# Shaping a nanobody against primosomal replication protein N

The target is primosomal replication protein N from Gammaproteobacteria: MARNQVLIEGRVSRAAQLRQSPAGIPIARFVLDHYSEQTQAGMRRQSRLRIAVIAAGTGLAEQAGRLERDDGVRVSGFLSRADSRSGDQRLVIHAEHIEYTGLEGSGD

The starting binder is a 115-residue nanobody: QLQLVESGGGLVQAGGSMRLSCAASRNVNLFSMGWHRQAPGKQRELVAKIINGFTVYADSVKGRFTISRDNTKNTVYLQMNSLKVEDTAVYYCAALDEETDDRYWGQGTQVTVSS

Predicted structure:
């Protein structure tokens, strides 16, 4: 079975949006803004991205629903397309764990 | 344009209860509604949010505070029980338009908890 796992830290770009699915499952959505310096082939490379994070279910949606602009977070989960039926190529993270961080500057 | 007006704040003894109200100037049924607070010398922090019956609370108030809304009156409430001195703050009503990401704030109402 192919693995699909990401771990990323960043800041929340704006307050999390809250909704329920048609089945009544709570869902929180926020955008994670990441910046870091990485090393690839002995060279420094800046890594900067924004990615949507979907937190579904009572526990995760509650954690994510508390998030406000500029809160620091560490998210683990898996990647998928935002909407596989529409041909949308944007990726989202489906969260499995969310940790609040006290990030003081996001670069390494 | 949306206006939010808080009421119900004041002085209360520790262990007491207080209910805050926030009246919206127009229909907010599709808005995420919430309460934030700012204590002297501290940053504004989330207290509670509600949208479509889903509620979220800060850890420091969970089990003591309850957010609710009456969509027929365009009003959101914060019931505060078992109040502590550290709950002393200015409490702000907030609304987020989920379609536009516009955020609106009330003027704030002072809550002071005395020991």
């Amino acid at each position: 079975m192919a693995r699909n796992q990401v771990l990323i830290e960043g800041r929340v770009s704006r307050a999390a949006q809250l909704r329920q699915s048609p089945a009544g499952i709570p869902i929180a959505r926020f955008v994670l803004d990441h910046y870091s310096e990485q090393t690839q082939a002995g060279m420094r490379r800046q890594s900067r991205l924004r990615i949507a994070v979907i937190a579904a279910g009572t526990g995760l949606a509650e954690q994510a629903g508390r998030l406000e602009r500029d809160d620091g977070v560490r998210v683990s989960g898996f990647l998928s397309r935002a909407d596989s039926r529409s041909g949308d190529q944007r990726l989202v993270i489906h969260a499995e764990h969310i940790e609040y961080t006290g990030l003081e500057g996001s670069g390494d | 344009q949306l206006q939010l007006v808080e009421s119900g704040g004041g002085l209360v003894q520790a262990g007491g209860s207080m209910r805050l109200s926030c009246a919206a100037s127009r229909n907010v049924n599709l808005f995420s509604m919430g309460w934030h607070r700012q204590a002297p010398g501290k940053q504004r922090e989330l207290v509670a949010k509600i949208i479509n019956g889903f509620t979220v609370y800060a850890d420091s108030v969970k089990g003591r505070f309850t957010i609710s809304r009456d969509n027929t009156k365009n009003t959101v409430y914060l019931q505060m029980n078992s109040l502590k001195v550290e709950d002393t703050a200015v409490y702000y009503c907030a609304a987020l338009d989920e379609e536009t990401d516009d955020r609106y704030w009330g003027q704030g109402t002072q809550v002071t908890v005395s020991s």

The site spans target residues Ser13 to Gln20, mostly strand, along with Glu62, Gly65 and Arg66 in helix and Leu67 to Arg69 in a loop. Numbering runs sequentially along each chain and follows no antibody scheme. All structures and binding outcomes here are computed predictions, not measurements.

Each step mutates the parent sequence, meaning the best design so far. The starting nanobody cannot be placed reliably on the target, so what its residues touch is unknown.

## CDR2 and CDR3

Step 1 combines N52S and F54M in CDR2 with D101F in CDR3. Applied to the parent sequence, they are predicted to disfavor binding and are dropped. The pose stays uncertain, so no contact explains why.

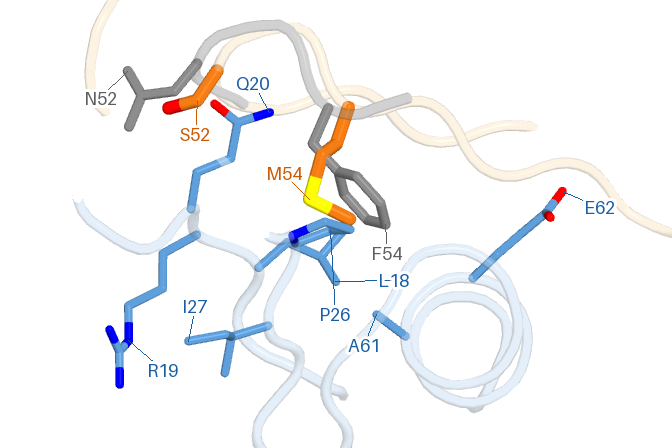
F54M and N52S, with old side chains gray, new ones orange, and target residues, including Leu18, Arg19 and Gln20, blue. Throughout, dashed lines are the polar contacts of just the one model drawn; the text follows the consensus of the predictions, so the two can differ.

Step 2 pairs F54P, which replaces an aromatic side chain, with D101E, which lengthens an acidic one. Per the model, the pair probably impairs recognition of the target. Proline may constrain CDR2 awkwardly, but its effect is not isolated.

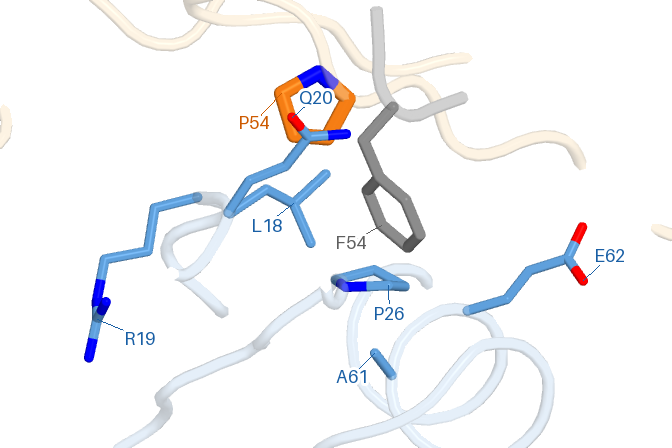
F54P, with target residues including Leu18, Gln20 and Pro26.

Step 3, Y57D, trades a CDR2 ring for a short acid. It renders the binder less potent in the prediction. Either the lost bulk or the added charge could be responsible.

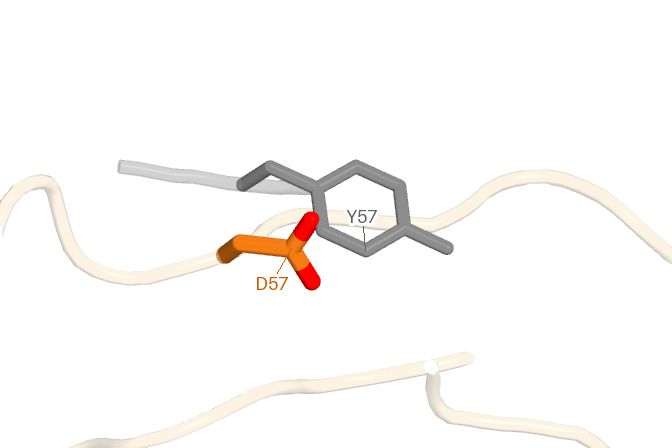
Y57D, with no target residue near enough to draw.

Step 4 makes K49Y, F54W and A58Q, all in CDR2. Together they disfavor modelled binding. A positive charge goes and bulk arrives, but without a trustworthy pose neither can be tied to the loss.

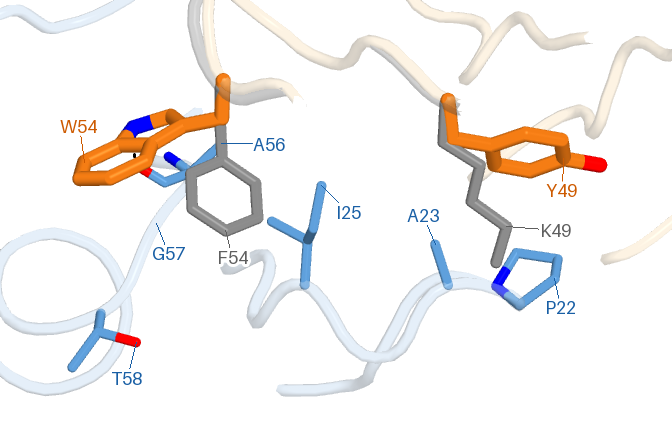
K49Y and F54W, with the old binder overlaid on the new pose and target residues including Pro22, Ala23 and Ile25.

Step 5 removes two side chains through F54G and D101G. The model suggests that recognition suffers. Glycine may loosen both loops, making them costlier to order against a surface.

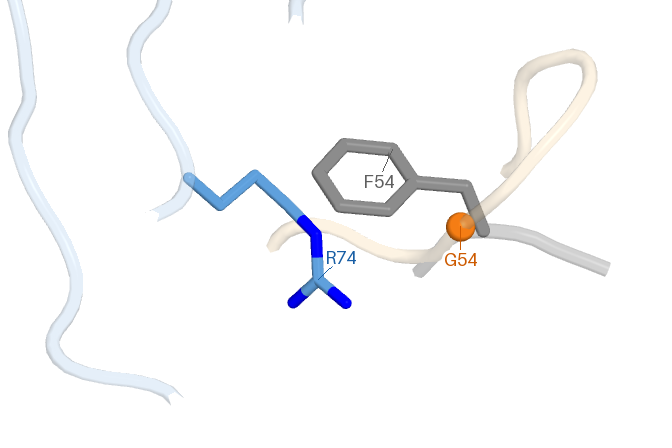
F54G beside target Arg74, with the old binder overlaid on the new pose.

Step 6 introduces branched hydrophobic side chains with F54I, A58L and L96I. The resulting binder is expected to be less potent. Its placement is too uncertain to suggest a cause.

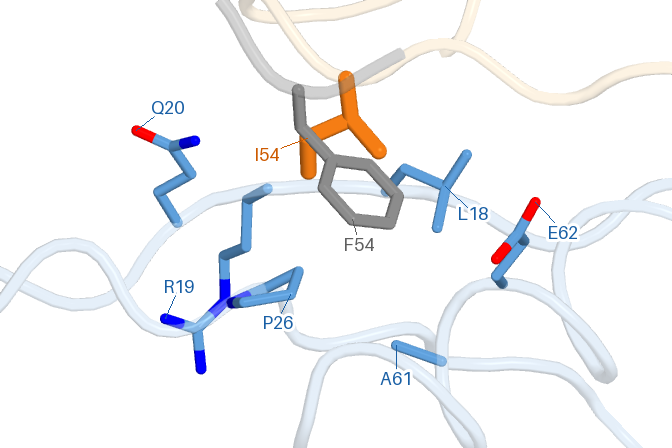
F54I, with target residues including Leu18, Arg19 and Gln20.

Step 7 makes the fairly conservative mutations I51L, V56A and D101E. On the parent sequence, they are computed to disfavor binding. Again, there are no dependable contacts to interpret.

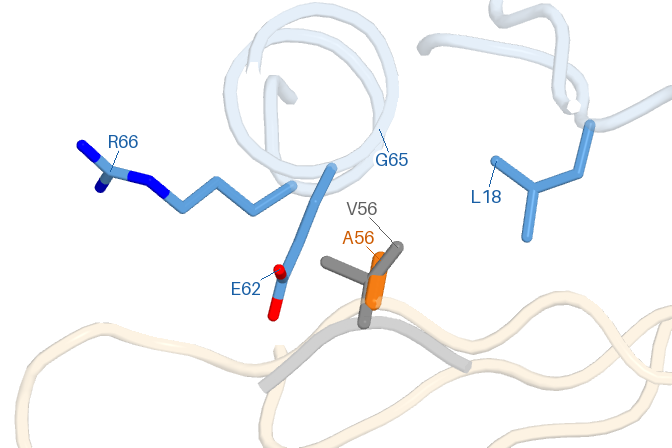
V56A, with target Leu18, Glu62, Gly65 and Arg66.

Step 8 puts rings into CDR2 and CDR3 through I51F and E98H. Per the model, recognition probably weakens. Losing an acid could matter against an arginine-rich site, though this is conjecture.

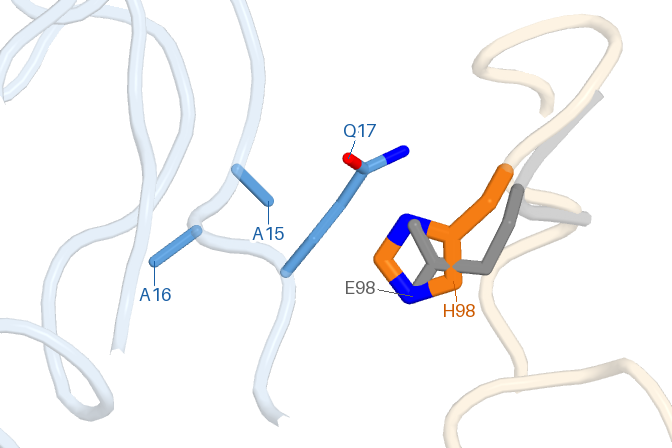
E98H near target Ala15, Ala16 and Gln17, with the old binder overlaid on the new pose.

Step 9 makes F54R alone, replacing a hydrophobic ring with a flexible cation. Predicted potency falls. The pose remains unresolved, but the single mutation suggests that phenylalanine suits this position better than arginine.

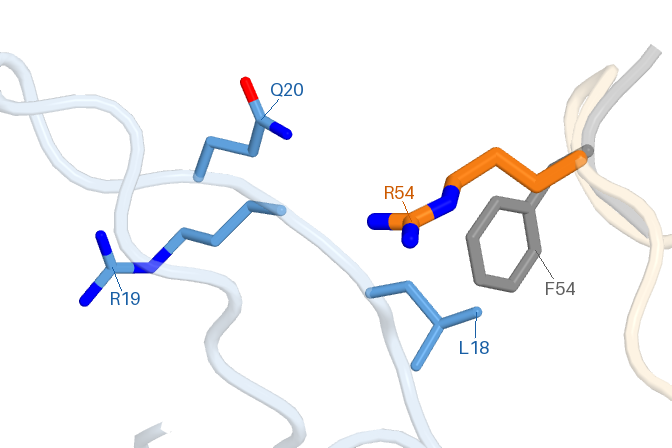
F54R near target Leu18, Arg19 and Gln20, with the old binder overlaid on the new pose.

Step 10, N52D, turns an amide into an acid. This is predicted to disfavor binding. Since the shape hardly changes, the new charge or the lost hydrogen-bond donor is the likely cause.

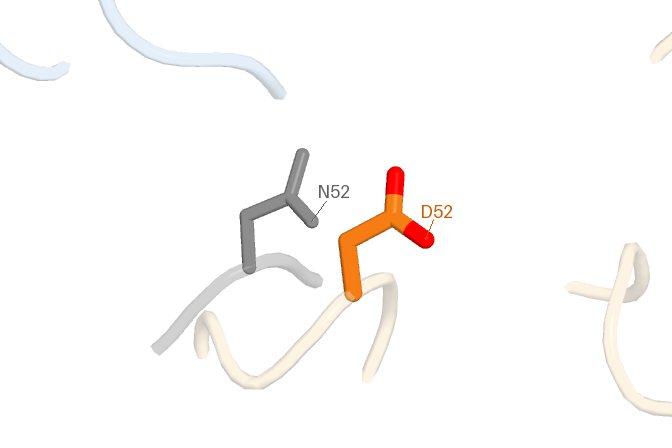
N52D, with no target residue within drawing range.

Step 11 combines K49L and A58Q in CDR2. The pair probably impairs recognition, according to the model, and the starting design remains the parent sequence. Step 4 also removes Lys49 and adds Gln58, so these effects cannot be separated.

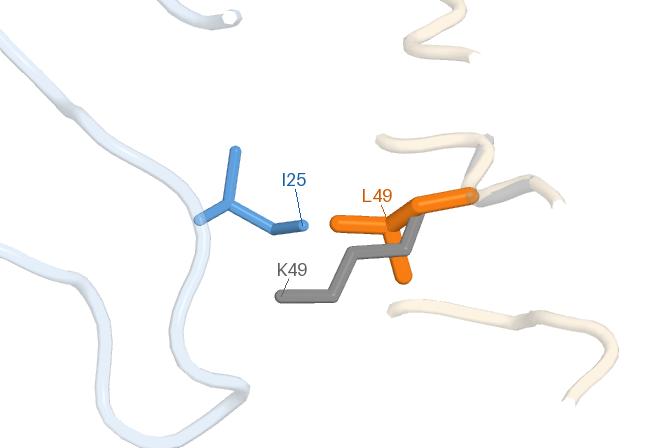
K49L beside target Ile25, with the old binder overlaid on the new pose.

## CDR1 and position 101

Step 12, F31N, replaces a CDR1 ring of unknown contacts with a small amide. It renders the binder far more potent in the prediction and is carried forward. The nanobody now takes a defined pose, yet Asn31 has no lasting contact with the target, so its contacts do not explain the gain. Perhaps phenylalanine obstructs this pose or favors another loop shape.

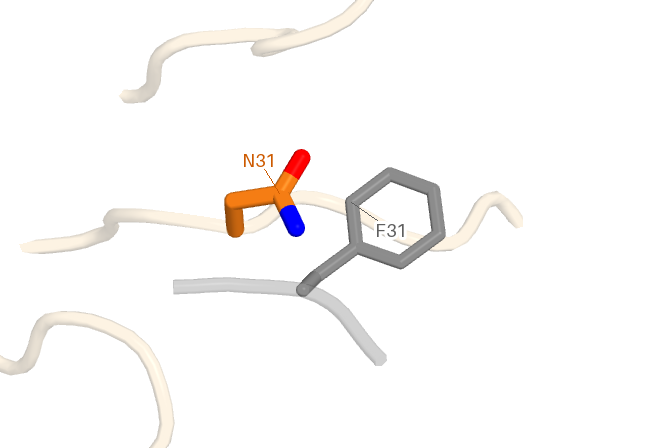
F31N, with no target residue close enough to show.

Step 13 pairs L30F with D101Q. Binder Leu30 has no consistent target partner, while Asp101 forms a salt bridge with target Arg69. Applied to the parent sequence, the pair favors predicted binding, and both mutations are kept.

Phe30 likewise has no regular partner. Gln101 rests against target Arg14 and Arg69, hydrogen-bonds to the backbone of target Ala15, and uses its own backbone to bond to Arg69. Elsewhere, binder Asn31 gains a hydrogen bond to the backbone of target Ala16, and the backbone of binder Glu99 gains one to target Arg14. Glutamine reaches further than aspartate and can donate hydrogen bonds, which may outweigh the lost salt bridge. Phe30 could also contribute by shaping CDR1.

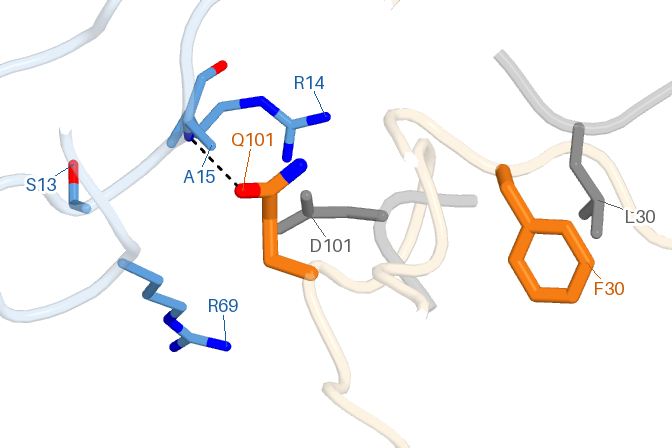
D101Q and L30F, with target Ser13, Arg14, Ala15 and Arg69.

## The loops along target Ala15 to Gln20

Step 14 makes F54V and R103T. Binder Phe54 lies across target Leu18, Arg19 and Gln20, while binder Arg103 leans on target Arg69 and hydrogen-bonds to its backbone. Per the model, the pair probably impairs recognition, and it is discarded.

Val54 reaches only Leu18, and Thr103 has no stable hold on the target. Binder Ile51 picks up target Gln17, but Asn31 loses its bond to target Ala16. Both replacements seem too short to cover the same surface, and either could account for the decline.

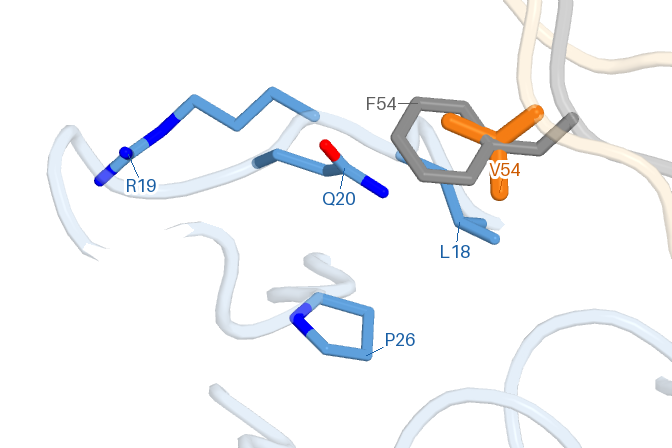
F54V, with target Leu18, Arg19, Gln20 and Pro26.

Step 15, N31L, removes the amide that bonds to the backbone of target Ala16. The binder becomes less potent in the model, so Asn31 stays.

Leu31 finds no steady partner. Binder His36 and Glu98 lose hydrogen bonds to target Glu68 and Gln17, respectively, and Gln101 no longer nestles against target Arg69. New contacts from binder Phe54 to target Pro26 and from binder Arg103 to target Glu68 apparently do not compensate. Since both leucine and phenylalanine trail asparagine, position 31 seems to prefer a small polar side chain.

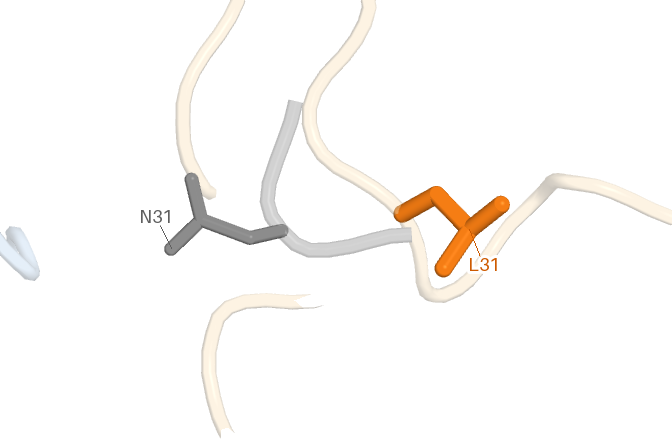
N31L, with the old binder overlaid on the new pose and no target residue near enough to draw.

Step 16 combines N52G, T55P and L96T. Binder Asn52 hydrogen-bonds to the backbone of target Leu18, Thr55 has no persistent contact, and Leu96 just grazes target Ala15. Together the mutations are predicted to favor binding, and they join the parent sequence.

None of the new residues touches the target consistently. However, binder Ile51 now settles against target Gln17, and binder Arg103 forms a salt bridge with target Glu68. Glycine permits unusual backbone angles and proline restricts them, so a reshaped CDR2 turn is plausible, but no single mutation can take the credit.

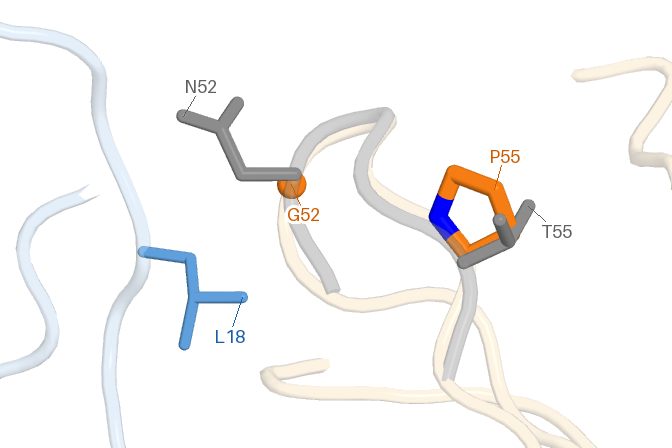
N52G and T55P, with target Leu18.

Step 17 pairs F54L with D102F. Binder Phe54 covers target Leu18, Arg19 and Gln20, while Asp102 only brushes target Arg69. The model indicates that the pair probably impairs recognition, so the parent sequence stands.

Each new residue keeps its predecessor's partners, but binder Glu98 loses its salt bridge to target Arg14 and its packing against target Gln17. Phe102 may shift CDR3, or leucine may fit less well than a flat ring.

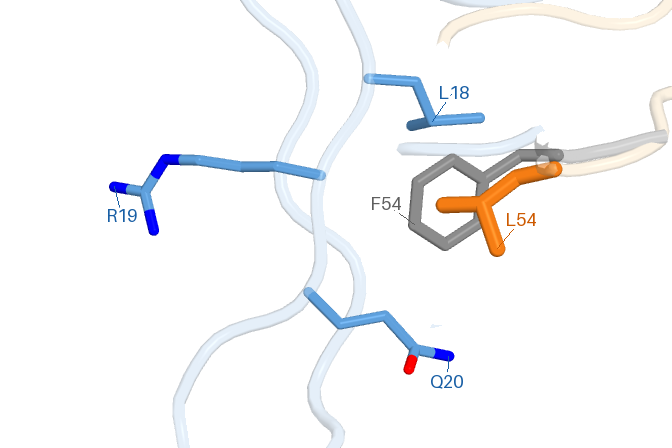
F54L, with target Leu18, Arg19 and Gln20.

## The whole interface

The best design comes from step 16 and carries L30F, F31N, N52G, T55P, L96T and D101Q. Its interface is modelled with confidence, and it is predicted to bind far better than the start.

Its sequence is: QLQLVESGGGLVQAGGSMRLSCAASRNVNFNSMGWHRQAPGKQRELVAKIIGGFPVYADSVKGRFTISRDNTKNTVYLQMNSLKVEDTAVYYCAATDEETQDRYWGQGTQVTVSS

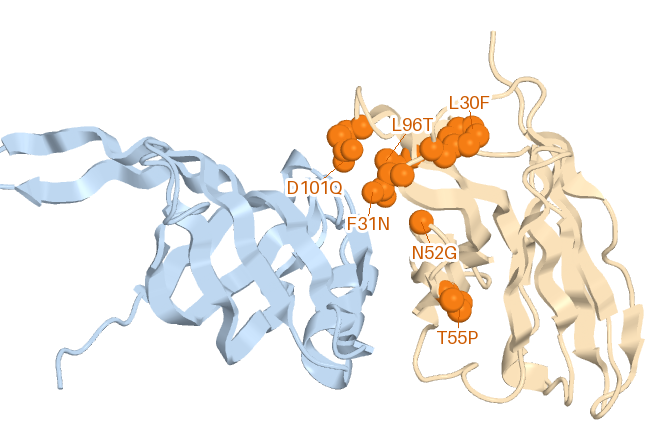
The final complex, with the target pale blue, the binder pale orange, and side chains that differ from the start as orange spheres.

Along target Arg14 to Gln17, the predictions favor polar partners. Binder Asn31 and Gln101 offer amides to the target backbone, Glu98 supplies an acid for Arg14 and Gln17, and the Glu99 backbone also bonds to Arg14. Around target Leu18, they favor hydrophobic cover from binder Ile51 and Phe54.

At the target's helix and adjoining loop, the favored design matches charges. Binder Lys49 and Arg103 pair with target Glu68, binder Asp59 with target Arg66, and binder Lys62 with target Glu62, despite lying near the similarly charged Arg66. Lys49 also bonds to the backbone of target Gly65 and Leu67, and binder His36 bonds to Glu68. Binder Leu46, Val56 and the Tyr57 backbone gather around Arg66. Most of these roles rest on the modelled structure, without a single mutation to test them.

The predictions argue against bulky hydrophobic residues at binder position 31, aspartate at 52 or 57, and replacing Phe54. Every design lacking that phenylalanine fares worse, although only arginine is tested alone. They also favor attention to loop residues with little direct contact, since changes there can improve how the rest of the binder meets the target.